The target was a transcriptional repressor, or possibly one domain of it, from a candidate division WOR-3 bacterium.

Target sequence: MITDLDRIKEMLQKAKIKPTYLRMRLLKYLLEKKNHPTGKMIYQVLKKELPTISLTSIYNNLELFAEKGLVKIILLDPKEIRFDGEKGHHHFFCEKCRKIIDLPIDCSLIKKKKIYGHLIKDWDGYFFGICKDCQND

Starting minibinder sequence: SREAFLREVRENMAFLFGFYGQQHRKARRRFLADPGDAKRRAKYEYYANMLPALVPNYRRALAQ

The two are predicted to dock like this:
Amino acid sequence: MITDLDRIKEMLQKAKIKPTYLRMRLLKYLLEKKNHPTGKMIYQVLKKELPTISLTSIYNNLELFAEKGLVKIILLDPKEIRFDGEKGHHHFFCEKCRKIIDLPIDCSLIKKKKIYGHLIKDWDGYFFGICKDCQND
Amino acid sequence: SREAFLREVRENMAFLFGFYGQQHRKARRRFLADPGDAKRRAKYEYYANMLPALVPNYRRALAQ
């Protein structure tokens, strides 16, 4: 199903974010593409329809989304900051092609509220290596 | 090429350090104007830690 802009507007409103057209298009990109983009990637796509936007404005809104819990900041790629519109995923970073791949791993430790007495408020799973496509090179 | 990769890393670093440096200065100014505000303190601490979090990554990229 194609993501509806009305649904995206509602998501922004629930997060107490004013749903400007730029913000709706930015969140739509993150939810539909699922390609762990950099701010530069999003900027290059969106400036074609919104030519007055700046790279700084993209990063301002990505940081606002992160503050409100709509976006997760991924620091796996040493070259750039990446962003993910979905939560609760384990991530694999390929050191050869630099893809970030979502892994649907179900780990019983994630279901616990405490691990060794420490209260777990959030969890990120990260894996590094060579993806299956790059192993055949 | 390695030279093209390093050039891109340096360009990304220049932008990100500029952006997060400005965010840090703004958050610090707002925090110092009202130090009792828990939200301003949290935002200042967030941006104060962002640049140190990026430095090891860029050092690794430059060393490759």
């Amino acid at each position: 199903m194609i993501t509806d802009l009305d649904r995206i507007k509602e998501m922004l409103q629930k997060a107490k974010i004013k749903p400007t057209y730029l913000r709706m298009r930015l969140l739509k990109y993150l939810l539909e593409k699922k390609n762990h983009p950099t701010g530069k990637m999003i900027y290059q796509v969106l400036k074609k329809e919104l030519p007055t936007i700046s790279l700084t404005s993209i990063y301002n809104n990505l940081e606002l989304f992160a503050e409100k819990g709509l976006v997760k900041i991924i620091l796996l790629d040493p070259k750039e900051i990446r962003f993910d519109g979905e939560k609760g995923h384990h991530h694999f970073f390929c050191e050869k092609c630099r893809k970030i791949i979502d892994l649907p791993i179900d780990c019983s430790l994630i279901k616990k509220k405490k691990i060794y007495g420490h209260l777990i408020k959030d969890w990120d799973g990260y894996f590094f290596g060579i993806c299956k496509d790059c192993q055949n090179d | 090429s390695r030279e093209a990769f390093l050039r891109e890393v340096r360009e990304n670093m220049a932008f990100l350090f500029g952006f997060y440096g400005q965010q840090h200065r703004k958050a610090r100014r707002r925090f110092l104007a009202d130090p009792g505000d828990a939200k301003r303190r949290a935002k200042y601490e967030y941006y104060a830690n962002m640049l140190p979090a990026l430095v090891p990554n860029y050092r690794r990229a430059l060393a490759q």

All structures and outcomes below were computed, and none was confirmed by experiment.

The modeled complex suggested that the binder replacement F15M loosened binding relative to the starting design, the initial incumbent. F15, in the binder's first helix, had rested against target L55 and Y59, whereas the mutant could not be placed with confidence. A flexible methionine probably made a poor substitute for a flat ring on this hydrophobic patch.

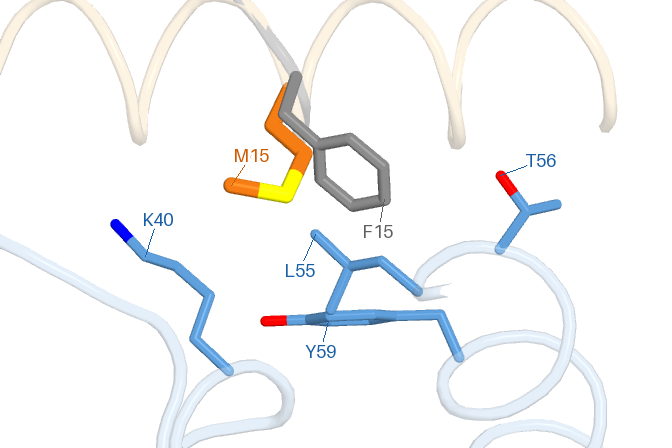
F15M laid onto the earlier design's pose near target K40, L55, T56 and Y59, with the old side chain gray, the new one orange and target residues blue. Only one of the repeated predictions is pictured each time, with dashes for its possible hydrogen bonds; the text goes by what most predictions agree on, which may be fewer bonds.

L54M appeared to compromise predicted binding. L54, in the binder's second helix, had lain against target I81, and the mutant's position was uncertain. Both side chains are nonpolar, so the branched shape of leucine may have mattered.

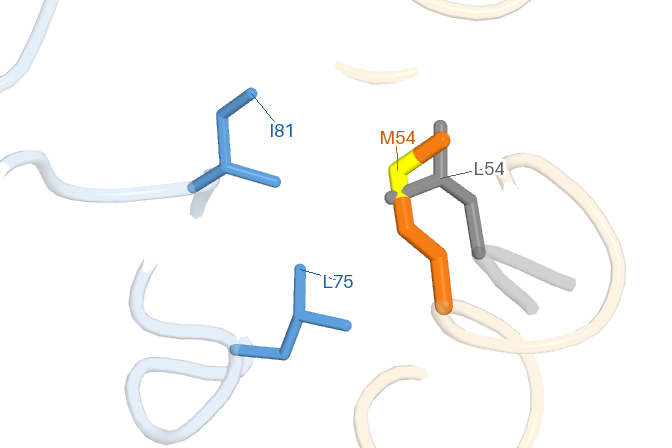
L54M with target L75 and I81.

Y46E was predicted to be far worse than the incumbent. Y46, in the second helix, had touched target E63 and hydrogen-bonded to it, while the mutant had no reliable pose. Glutamate normally cannot donate that bond, and its negative charge would be expected to repel E63.

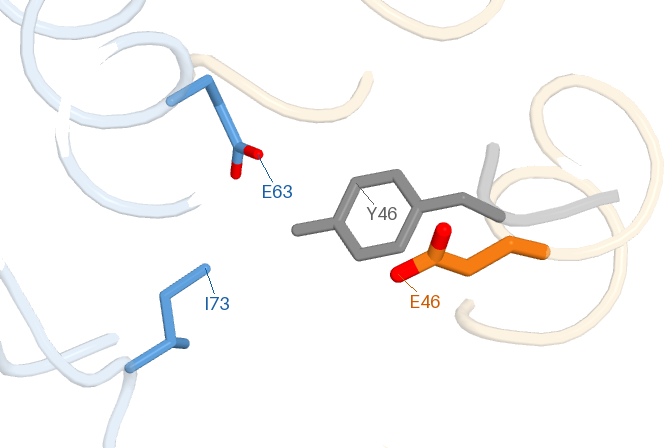
Y46E laid onto the earlier design's pose near target E63 and I73.

After F15H, the binder was expected to lose affinity. The phenylalanine's packing against target L55 and Y59 gave way to an uncertain arrangement. Histidine keeps a ring but is smaller and more polar. Together with F15M, this suggested that the site preferred a ring that was also hydrophobic.

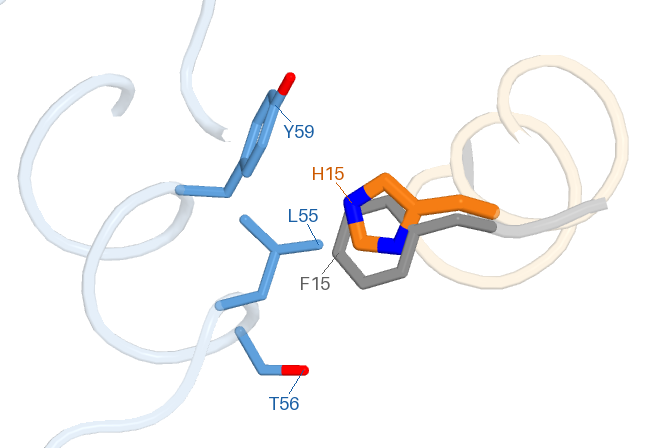
F15H laid onto the earlier design's pose near target L55, T56 and Y59.

The modeled interaction suffered greatly with Y58K. Y58, in the second helix, had only grazed target P78, yet the mutant lacked a dependable pose. So faint a contact did not explain the loss. The ring may have supported the binder's own fold, or lysine may have been unwelcome near target K79.

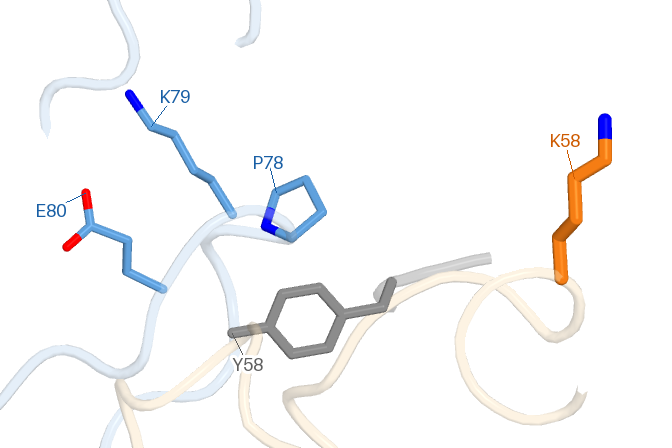
Y58K laid onto the earlier design's pose near target P78, K79 and E80.

The modeling suggested that L16K loosened binding sharply. L16, in the first helix, had nestled against target Y59 and I81, and no trustworthy placement emerged with lysine. Burying a charge between these hydrophobic side chains would probably be costly.

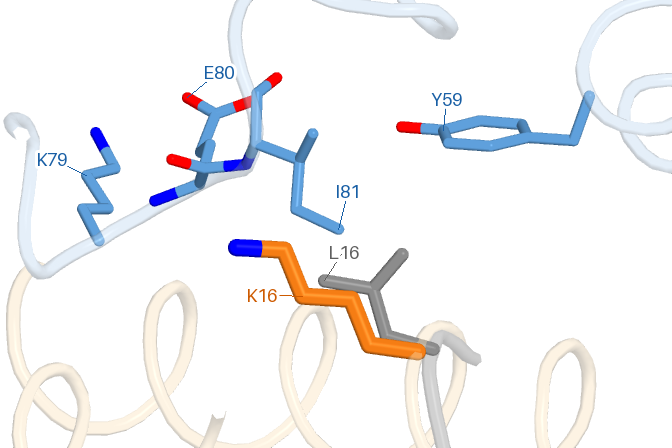
L16K laid onto the earlier design's pose near target Y59, K79, E80 and I81.

F19L appeared to compromise predicted binding severely. F19, in the first helix, had spread across T56, Y59, N60 and E63 on a target helix, while the mutant's orientation was unresolved. Leucine is hydrophobic too, but it probably lacked the breadth to cover this surface.

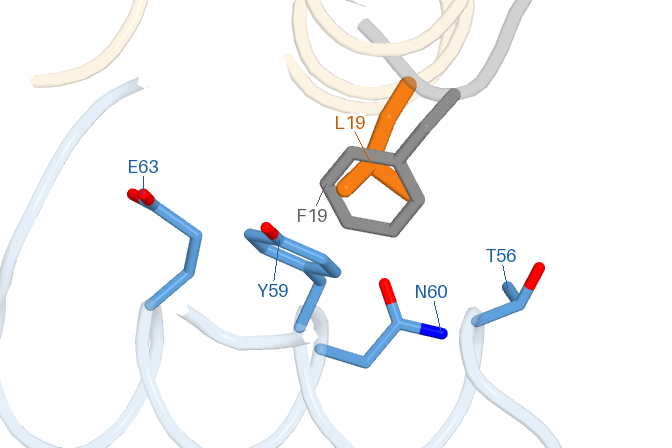
F19L with target T56, Y59, N60 and E63.

F5Y was predicted to be far better than the incumbent. F5, early in the first helix, had leaned on K79 in a target loop, whereas Y5 only brushed it in this model. The contacts therefore did not account for the gain, although a hydroxyl might suit a partly exposed position. This mutant became the incumbent.

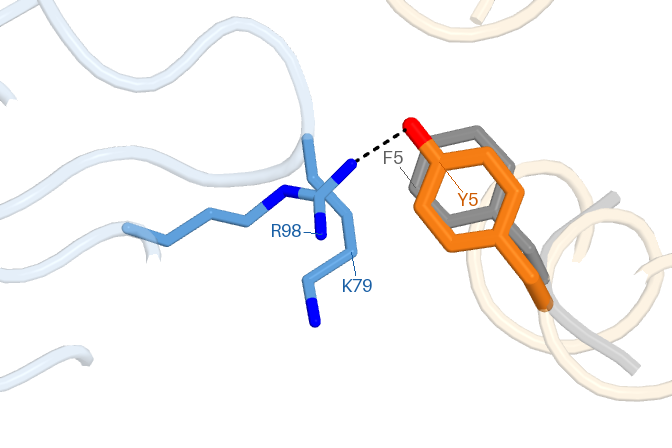
F5Y with target K79 and R98.

After Y46H, the binder was expected to gain affinity. H46 kept the hydrogen bond to target E63 but not the tyrosine's packing, and neighboring binder Y47 now lay against E63. Unlike glutamate, histidine can donate to a carboxylate, and its smaller ring may have made room for Y47. The replacement was carried forward with F5Y.

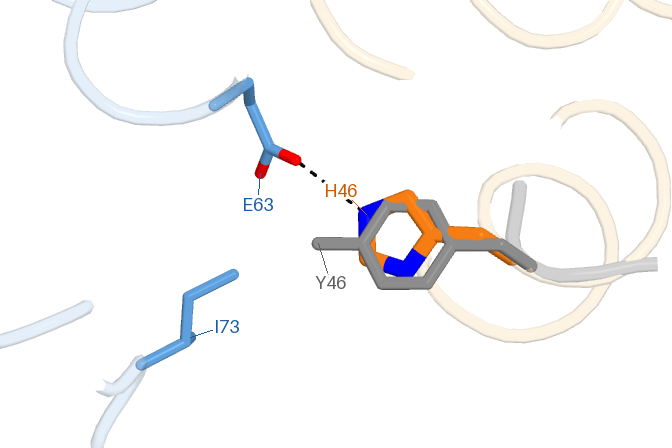
Y46H with target E63 and I73.

The modeled interaction benefited from M13Y. M13, in the first helix, had touched target K79, whereas Y13 hydrogen-bonded to the backbone of target P78. Binder Y47 also gained a hydrogen bond to target E63, while binder V9 lost contact with K79. The new polar anchor on the loop plausibly outweighed the lost packing, and M13Y joined F5Y and Y46H in the incumbent.

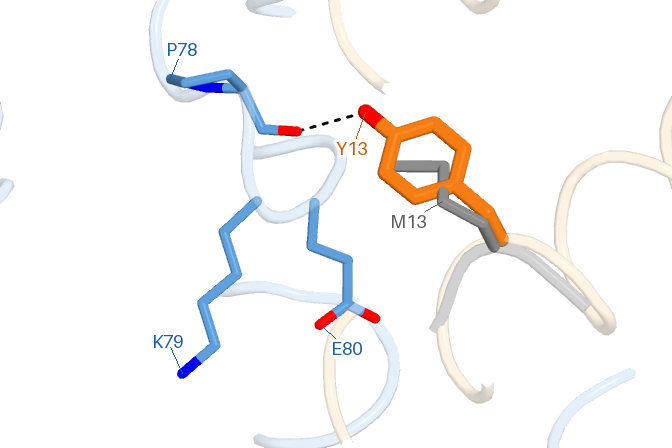
M13Y with target P78, K79 and E80.

The modeled complex suggested that N57D loosened binding markedly. N57, in the second helix, had hydrogen-bonded to the backbone of target L75 and rested on P78. D57 kept only the P78 contact, and binder Y47 lost its bond to target E63. A negative charge left without a partner, close to target D77, was a likely cause.

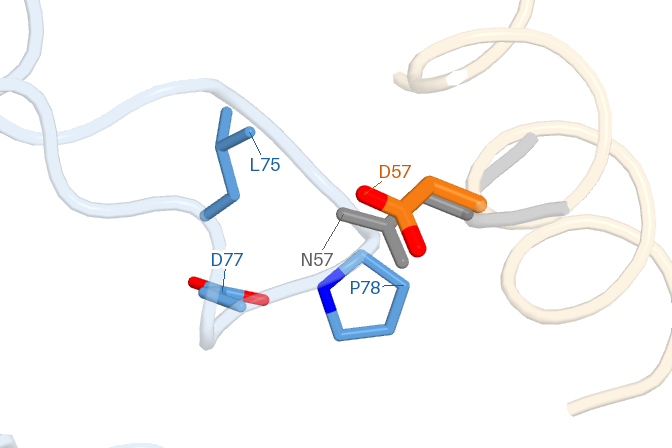
N57D with target L75, D77 and P78.

E8D appeared neutral for predicted binding and was not retained. E8, in the first helix, had both lain along target K79 and formed a salt bridge with it. The shorter D8 kept just the salt bridge, while binder Y13 gained contact with K79. Either acid apparently served.

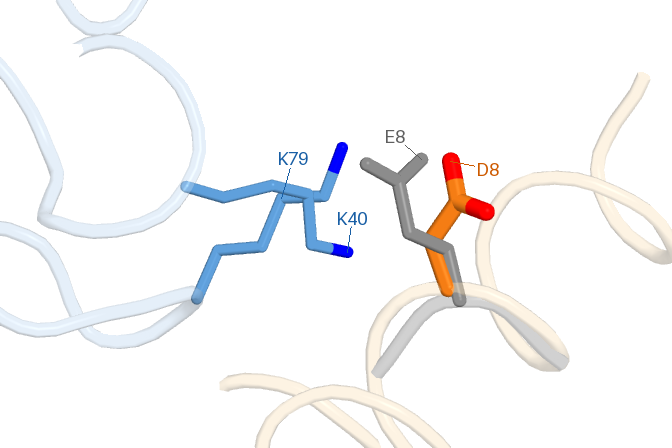
E8D with target K40 and K79.

Y58F was predicted to be about equivalent to the incumbent, which stayed in place. Like the tyrosine, F58 made only glancing contact with target P78. The hydroxyl thus seemed dispensable, and the contrast with Y58K pointed to a preference for an uncharged ring.

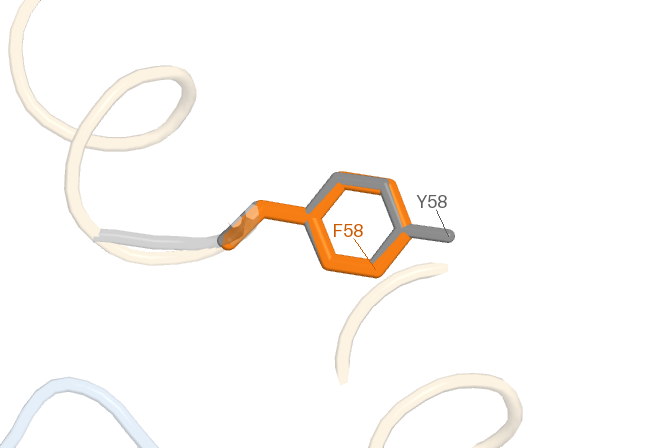
Y58F, with no target residue close enough to be drawn.

After F19Y, the binder was expected to show about the same affinity, and F19 was kept. Y19 still covered target T56, Y59 and N60, and added hydrogen bonds to the N60 side chain and the backbone of Y59 and N60. However, its contact with E63 disappeared, as did the bond from binder Q23 to N60. These gains and losses may have canceled.

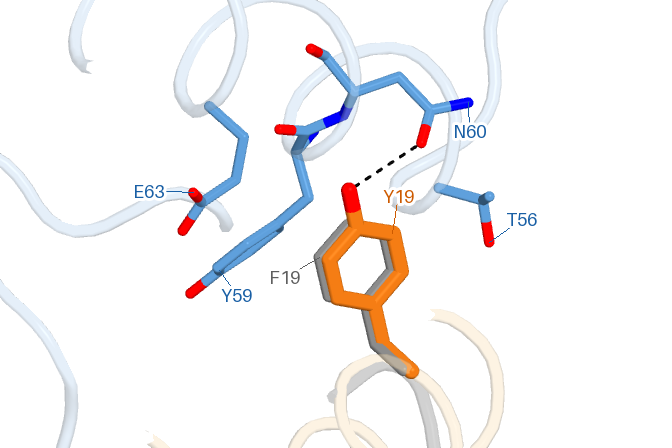
F19Y with target T56, Y59, N60 and E63.

The modeled interaction suffered heavily with Y13L. Y13 had bonded to the backbone of target P78, but L13 made no stable contact with the target. Binder V9 regained contact with K79, yet binder N12 lost its hydrogen bonds to target K40 and the K79 backbone, and Y47 lost its bond to E63. Leucine, with neither the hydroxyl of tyrosine nor the reach of methionine, seemed to unsettle the wider network.

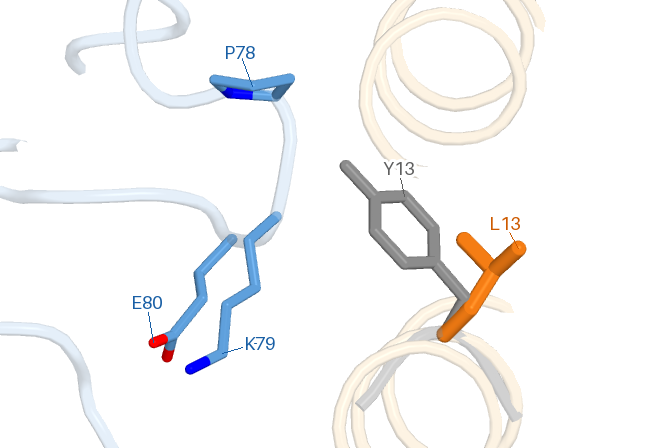
Y13L with target P78, K79 and E80.

The modeling suggested that N57L left binding essentially unchanged, and it was not adopted. L57 exchanged the asparagine's hydrogen bond to the target L75 backbone for nonpolar contact with L75, while still touching P78. That bond was apparently replaceable, which supported charge as the explanation for N57D.

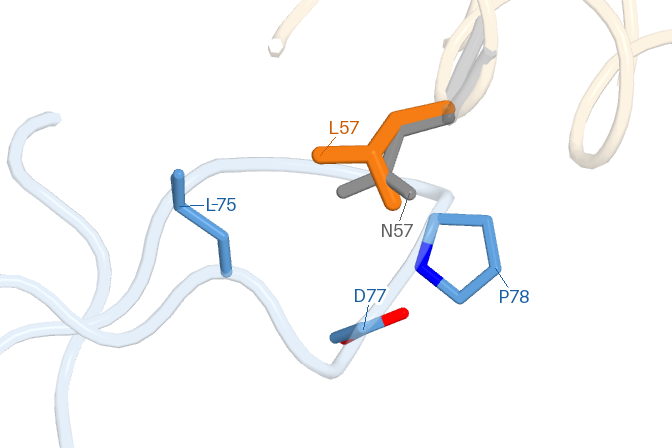
N57L with target L75, D77 and P78.

A61Q appeared to compromise predicted binding substantially. Both A61, late in the second helix, and Q61 sat against target P78. Binder Y13 gained contact with target K79, but binder N12 lost its bond to the K79 backbone. The bulkier glutamine may have nudged this loop out of its preferred fit.

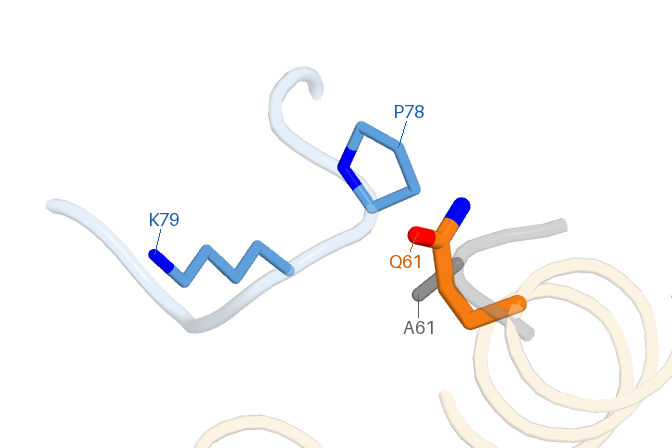
A61Q with target P78 and K79.

The best design overall combined F5Y, Y46H and M13Y. It was predicted to bind far better than the starting design, and its interface was modeled with confidence.

Final sequence: SREAYLREVRENYAFLFGFYGQQHRKARRRFLADPGDAKRRAKYEHYANMLPALVPNYRRALAQ

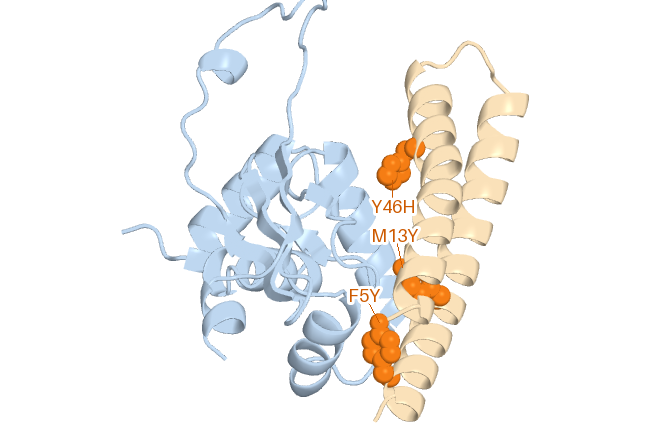
The whole final complex, with the target pale blue, the binder pale orange and the side chains that differ from the start as orange spheres.

The predictions favored a hydrophobic center against target L55, T56, Y59 and I81: phenylalanine at binder position 15, leucine at 16 and 54, and phenylalanine or tyrosine at 19. Around it, they favored hydrogen-bond donors for target E63, with histidine preferred at 46 alongside Y20 and Y47. Binder N12, Q23 and K43 made further polar contacts, with target K40, K79 and E80, with N60 and with E67, respectively, but were never varied.

Along the target loop from L75 to I81, the predictions favored tyrosine at binder positions 5 and 13, the latter reaching the P78 backbone. Either acid served at 8 opposite K79, asparagine or leucine at 57, and tyrosine or phenylalanine at 58, while the small alanine was preferred at 61. The changes to avoid, by these predictions, were acids at 46 or 57, lysine at 16 or 58, leucine at 13 or 19, methionine or histidine at 15, methionine at 54 and the added bulk of glutamine at 61.